Target, a glycosyl transferase family 3 N-terminal domain-containing protein from Gammaproteobacteria: MQDDDIMTGEMLVEAVENQLADGNPIKVKETLMRLVMTGTPREEAIEMIACALSVEVFDVAKNEGEFNLKRYSENLDALPEMPWEADV

Starting nanobody, numbered sequentially along the chain: QLQLQESGPGLVKPSETLSLTCTVSGGSISNGSYGWGWIRQPPGKGLEWIGHIIALAVKFYNPSLENRVTISVDTSKNQFSLKLSSVTAADTAVYYCARGRMTLGLILLIDVRGQGTLVTVSS

This is the structural model for those sequences.
């Protein structure tokens, strides 16, 4: 609705595309391939990966924390399930 | 004190690739609490964000520069770099490297900036 909200989501999707283009981390490419092969359209799979990425990116922005690659990898393995989105 | 210093050619021919390096001293680019990025100021215009990287791997680029920007990191030299391909006269600007904290809007709030280096795109 707000331009800032739309730009934020697009930026996260583009960050995932940058990870795929770089091949780093390789888990992102592996996860995309798994999701597509098991029936998720590519666009939706990219959005799911972006949701997992957002956990780490917003943790850095909001909490002065550090990017946790292990947690990112574990959340990618859980897709399409998103355990970090439990109701709170 | 953390310091950032830009280096690279000041003159680039049209259609070639602009390449700059930022050397970081007094701190580590591996610090996961910060983002590292590039901004520029064309003559007579305001500052324009080019892109930034966090966690040495997550990259955000200005979409108006679509597919022409690459930011890379060399942790062994404590440096990060900018490559901007297919330049035109519109890419003439003072280029700054920067460190900052990322907002929830995914922009970089700069707290340390280099002195800047003029890059002219000209035949």
């Amino acid at each position: 609705m707000q331009d800032d909200d739309i730009m934020t989501g697009e930026m996260l999707v583009e960050a995932v595309e940058n990870q795929l283009a770089d091949g780093n981390p390789i888990k992102v490419k592996e996860t995309l391939m798994r999701l597509v092969m098991t029936g998720t359209p590519r666009e939706e799979a990219i959005e799911m990966i972006a949701c997992a990425l957002s956990v780490e990116v917003f943790d850095v922005a909001k909490n002065e924390g550090e990017f946790n690659l292990k947690r990112y990898s574990e959340n990618l393995d859980a897709l399409p399930e998103m355990p970090w989105e439990a109701d709170v | 004190q953390l310091q950032l210093q830009e280096s690279g050619p000041g003159l680039v021919k049209p259609s070639e690739t602009l390449s700059l390096t930022c050397t970081v001293s007094g701190g580590s680019i591996s610090n996961g609490s910060y983002g590292w990025g590039w901004i520029r100021q064309p003559p007579g215009k305001g500052l324009e964000w080019i892109g930034h990287i966090i966690a040495l791997a997550v990259k955000f680029y200005n979409p108006s520069l679509e597919n022409r920007v690459t930011i890379s990191v060399d942790t062994s030299k404590n440096q990060f770099s900018l490559k901007l391909s297919s330049v035109t006269a519109a890419d003439t600007a003072v280029y700054y490297c920067a460190r900052g904290r990322m907002t929830l809007g995914l922009i970089l709030l700069i707290d340390v900036r280099g002195q800047g280096t003029l890059v002219t795109v000209s035949s």

All structures and outcomes here are computed predictions, untested by experiment.

## T103→V + L106→W

In the binder's CDR3, T103 grazes target A61, while L106 rests against target T8, M11, L12 and F58. The variant is predicted to perform far worse than the starting design, which remains the template, the best design so far. No reliable binding pose emerges. Tryptophan may be too bulky at 106, though the two mutations cannot be separated.

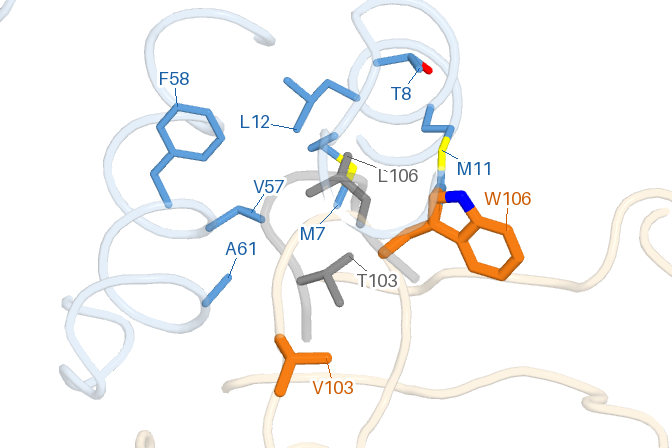
T103→V + L106→W near target M11, L12, F58 and A61, with old side chains gray, new ones orange and target residues blue. In every panel, a dashed line is a polar contact in that particular model; a bond that most other predictions lack is treated as absent in the text.

## Y61→R + T103→L

Binder Y61, in CDR2, lies against target N18, and binder T103 skims target A61. If these mutations are introduced, the prediction is severely impaired binding. The complex cannot be modelled with confidence. Losing the aromatic ring against N18 is one possible cause, but the leucine may contribute.

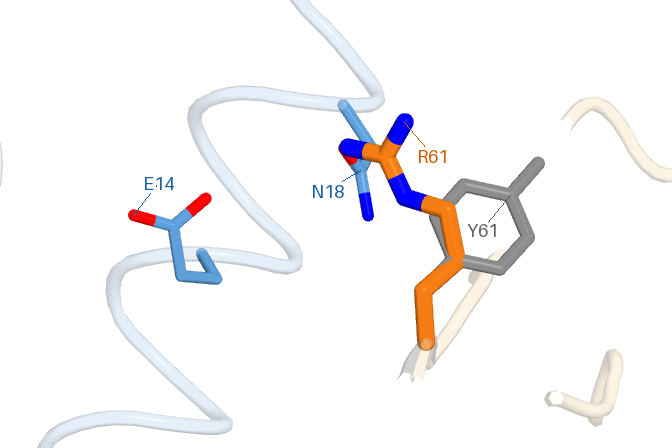
Y61→R, laid onto the template's pose, beside target E14 and N18.

## M102→Y

M102, in the binder's CDR3, contacts target A61. With tyrosine installed, the nanobody is expected to be a much inferior binder. Its placement becomes uncertain, perhaps because a broad, rigid ring cannot fit where flexible methionine meets the target helix.

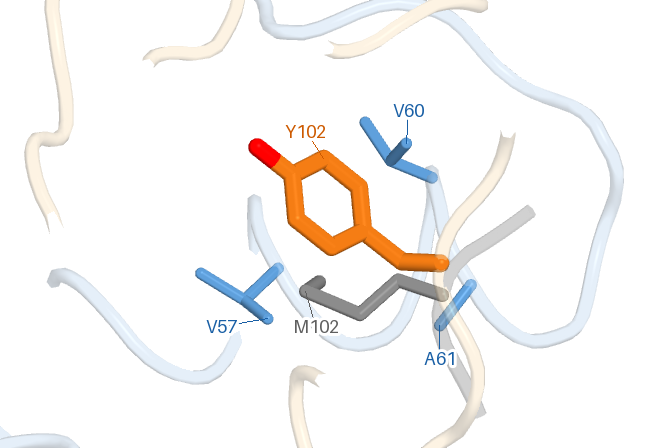
M102→Y beside target V57, V60 and A61.

## S33→H + K59→H

Binder S33, in CDR1, brushes target V60, E64, G65 and E66. Binder K59, in CDR2, makes a backbone hydrogen bond to target N18 and a salt bridge with D22. The predicted outcome is a large loss of affinity, with no dependable pose. Histidine is shorter than lysine and mostly neutral, so it probably gives up the salt bridge, although either mutation could be responsible.

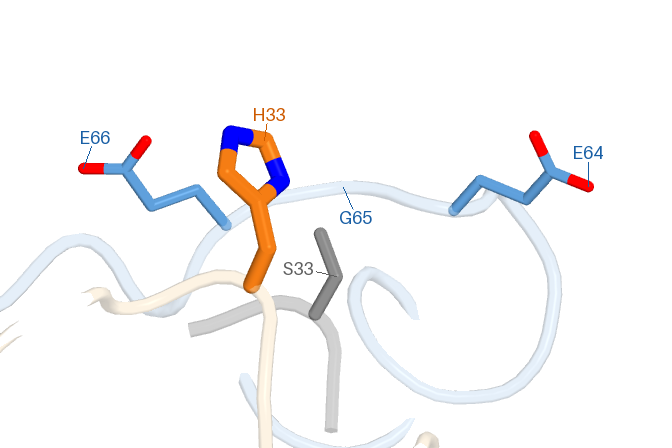
S33→H beside target E64, G65 and E66.

## A55→G + F60→W

In the binder's CDR2, A55 touches target F67, and F60 covers target M11, A15 and V57. The variant behaves as an improved binder in the prediction and becomes the template.

W60 keeps those contacts, reaches target E14 and hydrogen-bonds to the backbone of target M11, while G55 only grazes F67. Elsewhere, binder G32 gains a backbone-to-backbone hydrogen bond with target F67, binder A57 meets target N24, and binder L106 loses target T8. Tryptophan plausibly helps by pairing a larger ring with a hydrogen-bond donor, but glycine may also let the loops settle.

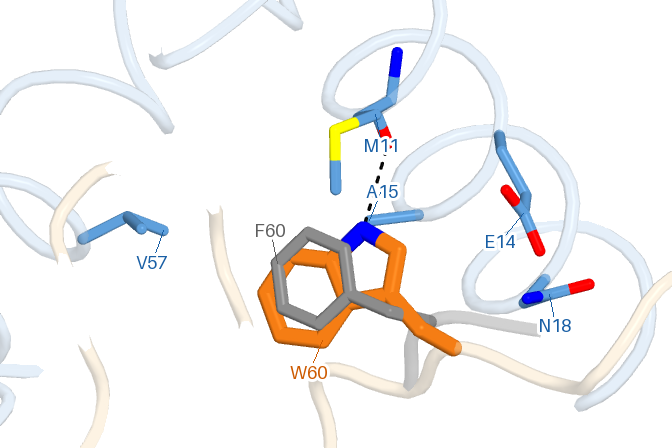
F60→W among target M11, E14, A15 and V57.

## W60→F + L106→S

Binder W60 hydrogen-bonds to target M11 and covers the surrounding patch, while binder L106 now touches target M7 and M11. This variant is predicted to perform far worse than the template. No trustworthy pose is found. Both mutations remove nonpolar surface around M11, and phenylalanine cannot donate the hydrogen bond, so both may contribute.

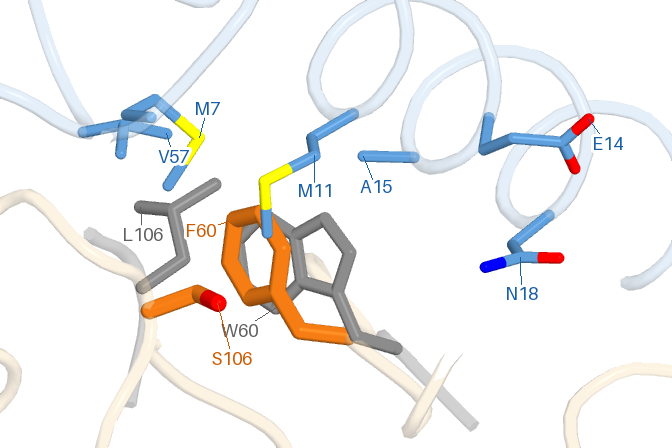
W60→F + L106→S near target M7, M11, A15 and V57.

## V58→F

Binder V58, in CDR2, nestles against target L53 and F67. If phenylalanine is introduced, the computed verdict is a major impairment of binding. The binder cannot be placed reliably, which suggests that the space is too small for a ring.

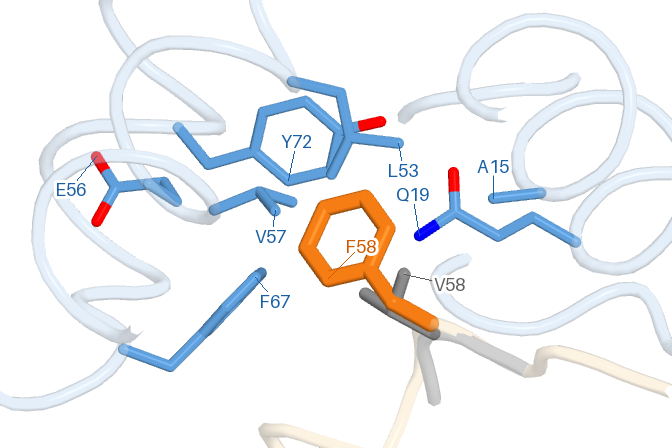
V58→F, laid onto the template's pose, near target Q19, L53, V57 and F67.

## G32→Y + T103→K

Binder G32, in CDR1, pairs its backbone with that of target F67, and binder T103 hardly reaches target A61. With both mutations installed, the modelled binder is greatly inferior. Its pose is unresolved. Tyrosine may obstruct the close backbone approach that glycine allows, and the lysine's share is unknown.

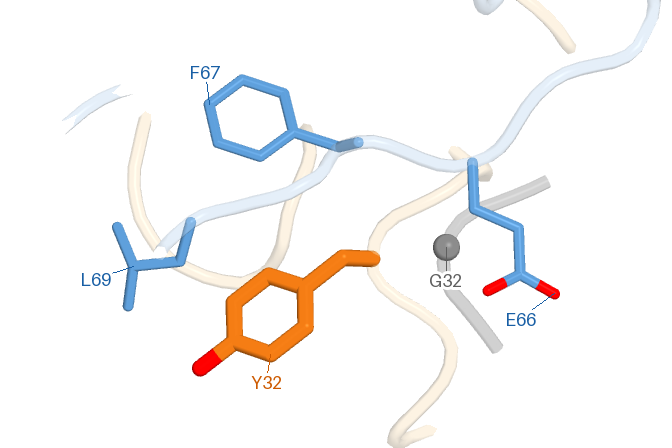
G32→Y beside target E66, F67 and L69.

## I54→L

In the template, CDR2 residue I54 leans on target V60. The predicted outcome is a gain of affinity, and the mutation is carried forward.

L54 contacts target V57 and F67 as well as V60. Binder L106 regains target T8, while binder W60 loses target E14. Leucine is the same size as isoleucine but branches farther from the backbone, which apparently suits this hydrophobic patch.

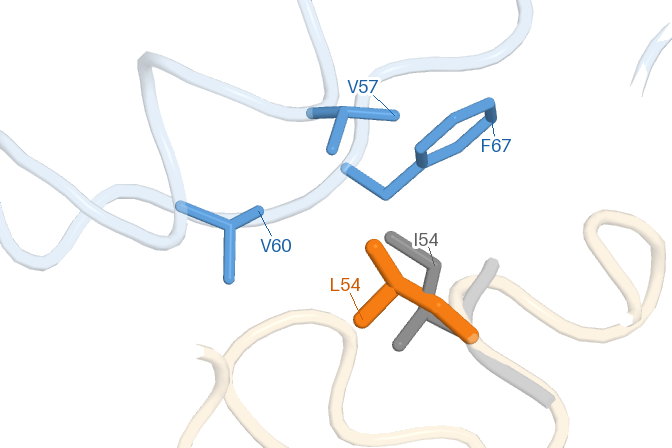
I54→L against target V57, V60 and F67.

## L106→S

Binder L106 now spans target T8, M11, L12 and V57. The serine variant is modelled as a severely compromised binder. S106 retains only M11, presumably because a small polar side chain cannot cover this largely nonpolar surface. The predicted loss occurs even with binder W60 in place.

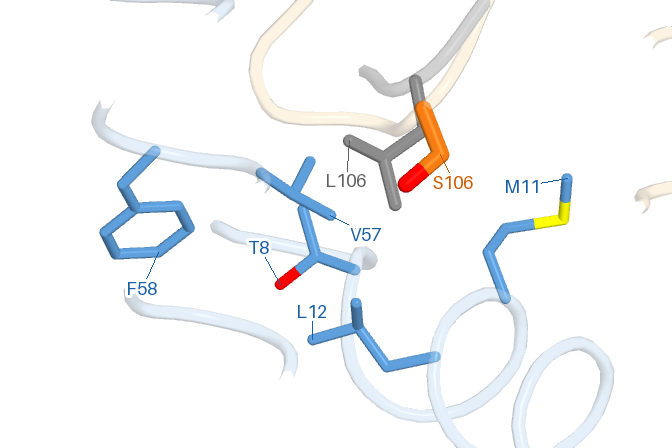
L106→S near target T8, M11, L12 and V57.

## V58→L

Binder V58 still sits against target L53 and F67. The leucine variant is predicted to perform much worse than the template.

L58 keeps both contacts and adds target Q19, but CDR3 suffers: binder M102, L104 and L106 lose target V60, K62 and T8, respectively. As with phenylalanine, extra bulk is the likely problem, here seeming to shift the binder on the target.

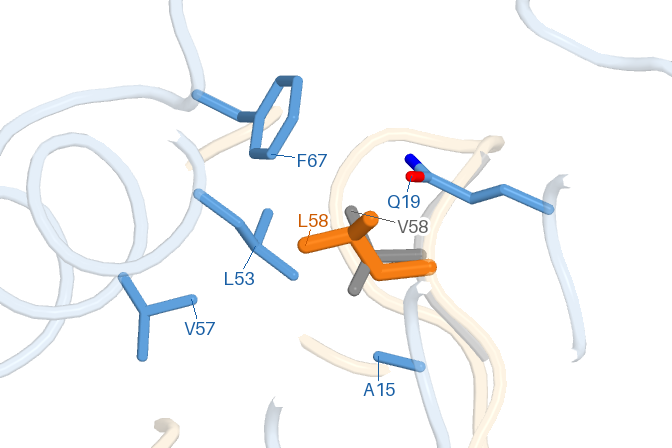
V58→L among target Q19, L53 and F67.

## G32→H

Binder G32 supplies the backbone hydrogen bond with target F67. If histidine is introduced, binding is expected to be heavily impaired. No convincing complex results. Together with the tyrosine variant, this suggests that position 32 lacks room for a ring or needs glycine's backbone freedom.

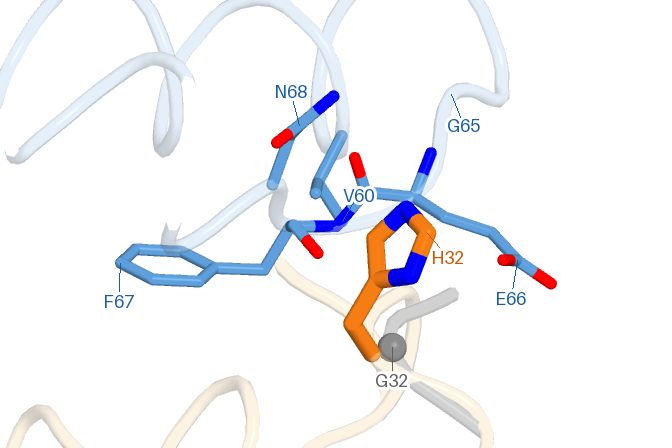
G32→H, laid onto the template's pose, near target G65, E66, F67 and N68.

## A57→E

Binder A57, in CDR2, lightly touches target Q19, N24 and P25. With glutamate installed, the nanobody is predicted to be a far inferior binder.

E57 hydrogen-bonds to target N24 and contacts P25 and F67, so the contacts alone do not explain the result. Partly burying a negative charge against an acidic target may be costly.

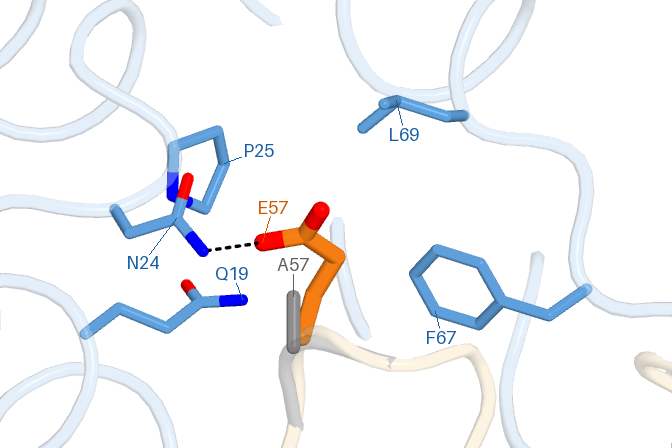
A57→E near target Q19, N24, P25 and F67.

## A57→V

The template still has alanine at 57, just within reach of target Q19, N24 and P25. The predicted outcome is a large gain of affinity, and valine joins the template.

Binder V57 makes a backbone hydrogen bond to target Q19 and fits against N24, P25 and F67. It probably fills space that alanine leaves empty, without glutamate's charge or length.

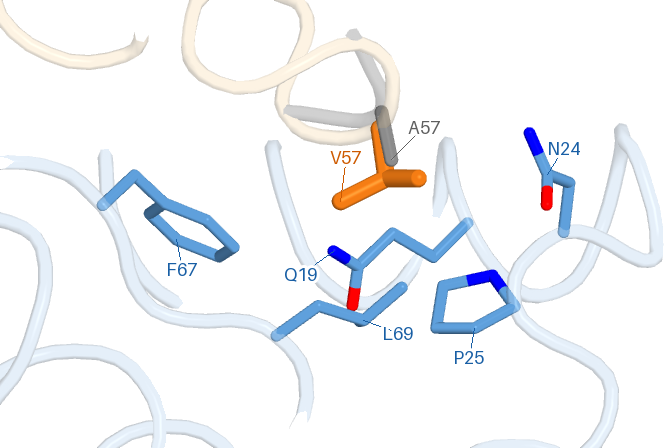
A57→V near target Q19, N24, P25 and F67.

## V58→W + W60→V

Binder V58 contacts target L53 and F67. Binder W60 covers target M11, A15 and V57 and hydrogen-bonds to the M11 backbone. In the prediction, the variant behaves as a badly compromised binder, with no well-defined pose. The swap likely crowds position 58 while leaving a gap at 60, though neither effect is isolated.

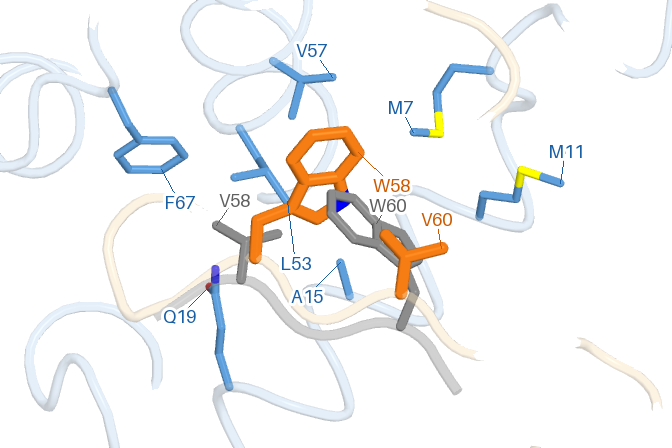
V58→W + W60→V near target M11, A15, L53, V57 and F67.

## M102→I + L104→P

In the binder's CDR3, M102 touches target V60 and A61, and L104 touches target A61 and K62. The variant is predicted to perform better than the template, and both mutations are kept.

I102 retains target V60 and P104 retains target K62, but both lose A61, so contacts do not account for the gain. Proline and a β-branched residue may stiffen the loop in a suitable shape, but neither can be credited alone.

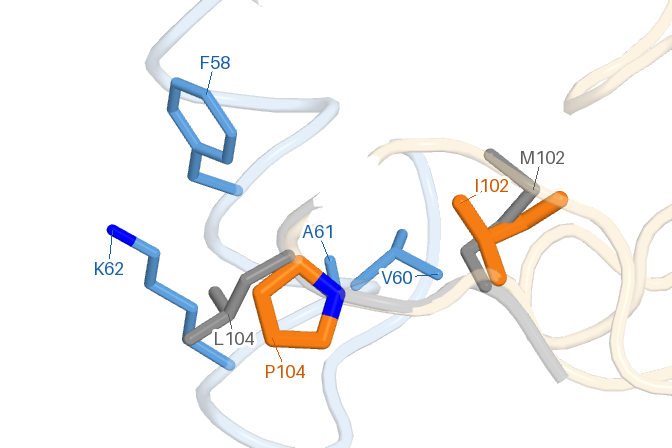
M102→I + L104→P beside target F58, V60, A61 and K62.

## The resulting design

The best design overall carries I54→L + A55→G + A57→V + F60→W + M102→I + L104→P. It is predicted to bind far better than the starting nanobody, and its interface is modelled with confidence.

Final sequence: QLQLQESGPGLVKPSETLSLTCTVSGGSISNGSYGWGWIRQPPGKGLEWIGHILGLVVKWYNPSLENRVTISVDTSKNQFSLKLSSVTAADTAVYYCARGRITPGLILLIDVRGQGTLVTVSS

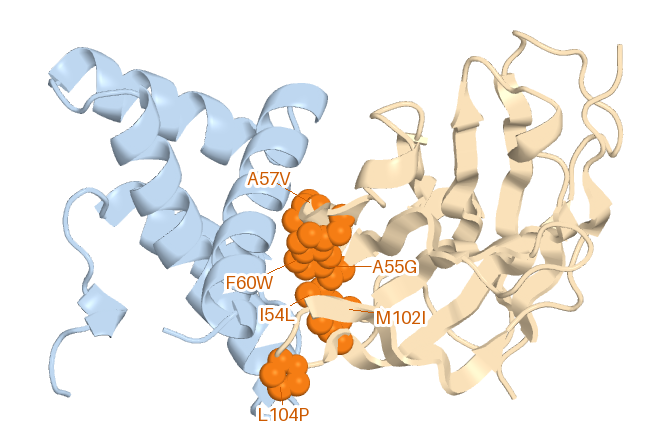
The whole final complex, with the target pale blue, the binder pale orange and side chains that differ from the start as orange spheres.

## What the target wants from a binder

The predictions favor a closely fitted, mostly hydrophobic CDR2. Binder L54, V57 and V58 gather aliphatic side chains around target F67, while binder W60, introduced alongside G55, offers a large ring and a hydrogen bond at target M11. Binder K59 supplies a positive charge for target D22, and binder Y61 lies against target N18 and makes a backbone hydrogen bond to E14.

In CDR1, they favor glycine at 32 for backbone pairing with target F67. In CDR3, they favor leucine at 106, covering target T8, M11, L12, V57 and F58, and the I102 and P104 pair against target V60 and K62.

Single mutations argue against side chains larger than valine at binder position 58, glutamate at 57, histidine at 32, tyrosine at 102 and serine at 106. Replacing binder K59 or Y61, or placing tryptophan at 106, also looks unfavorable, although that evidence comes only from paired mutations.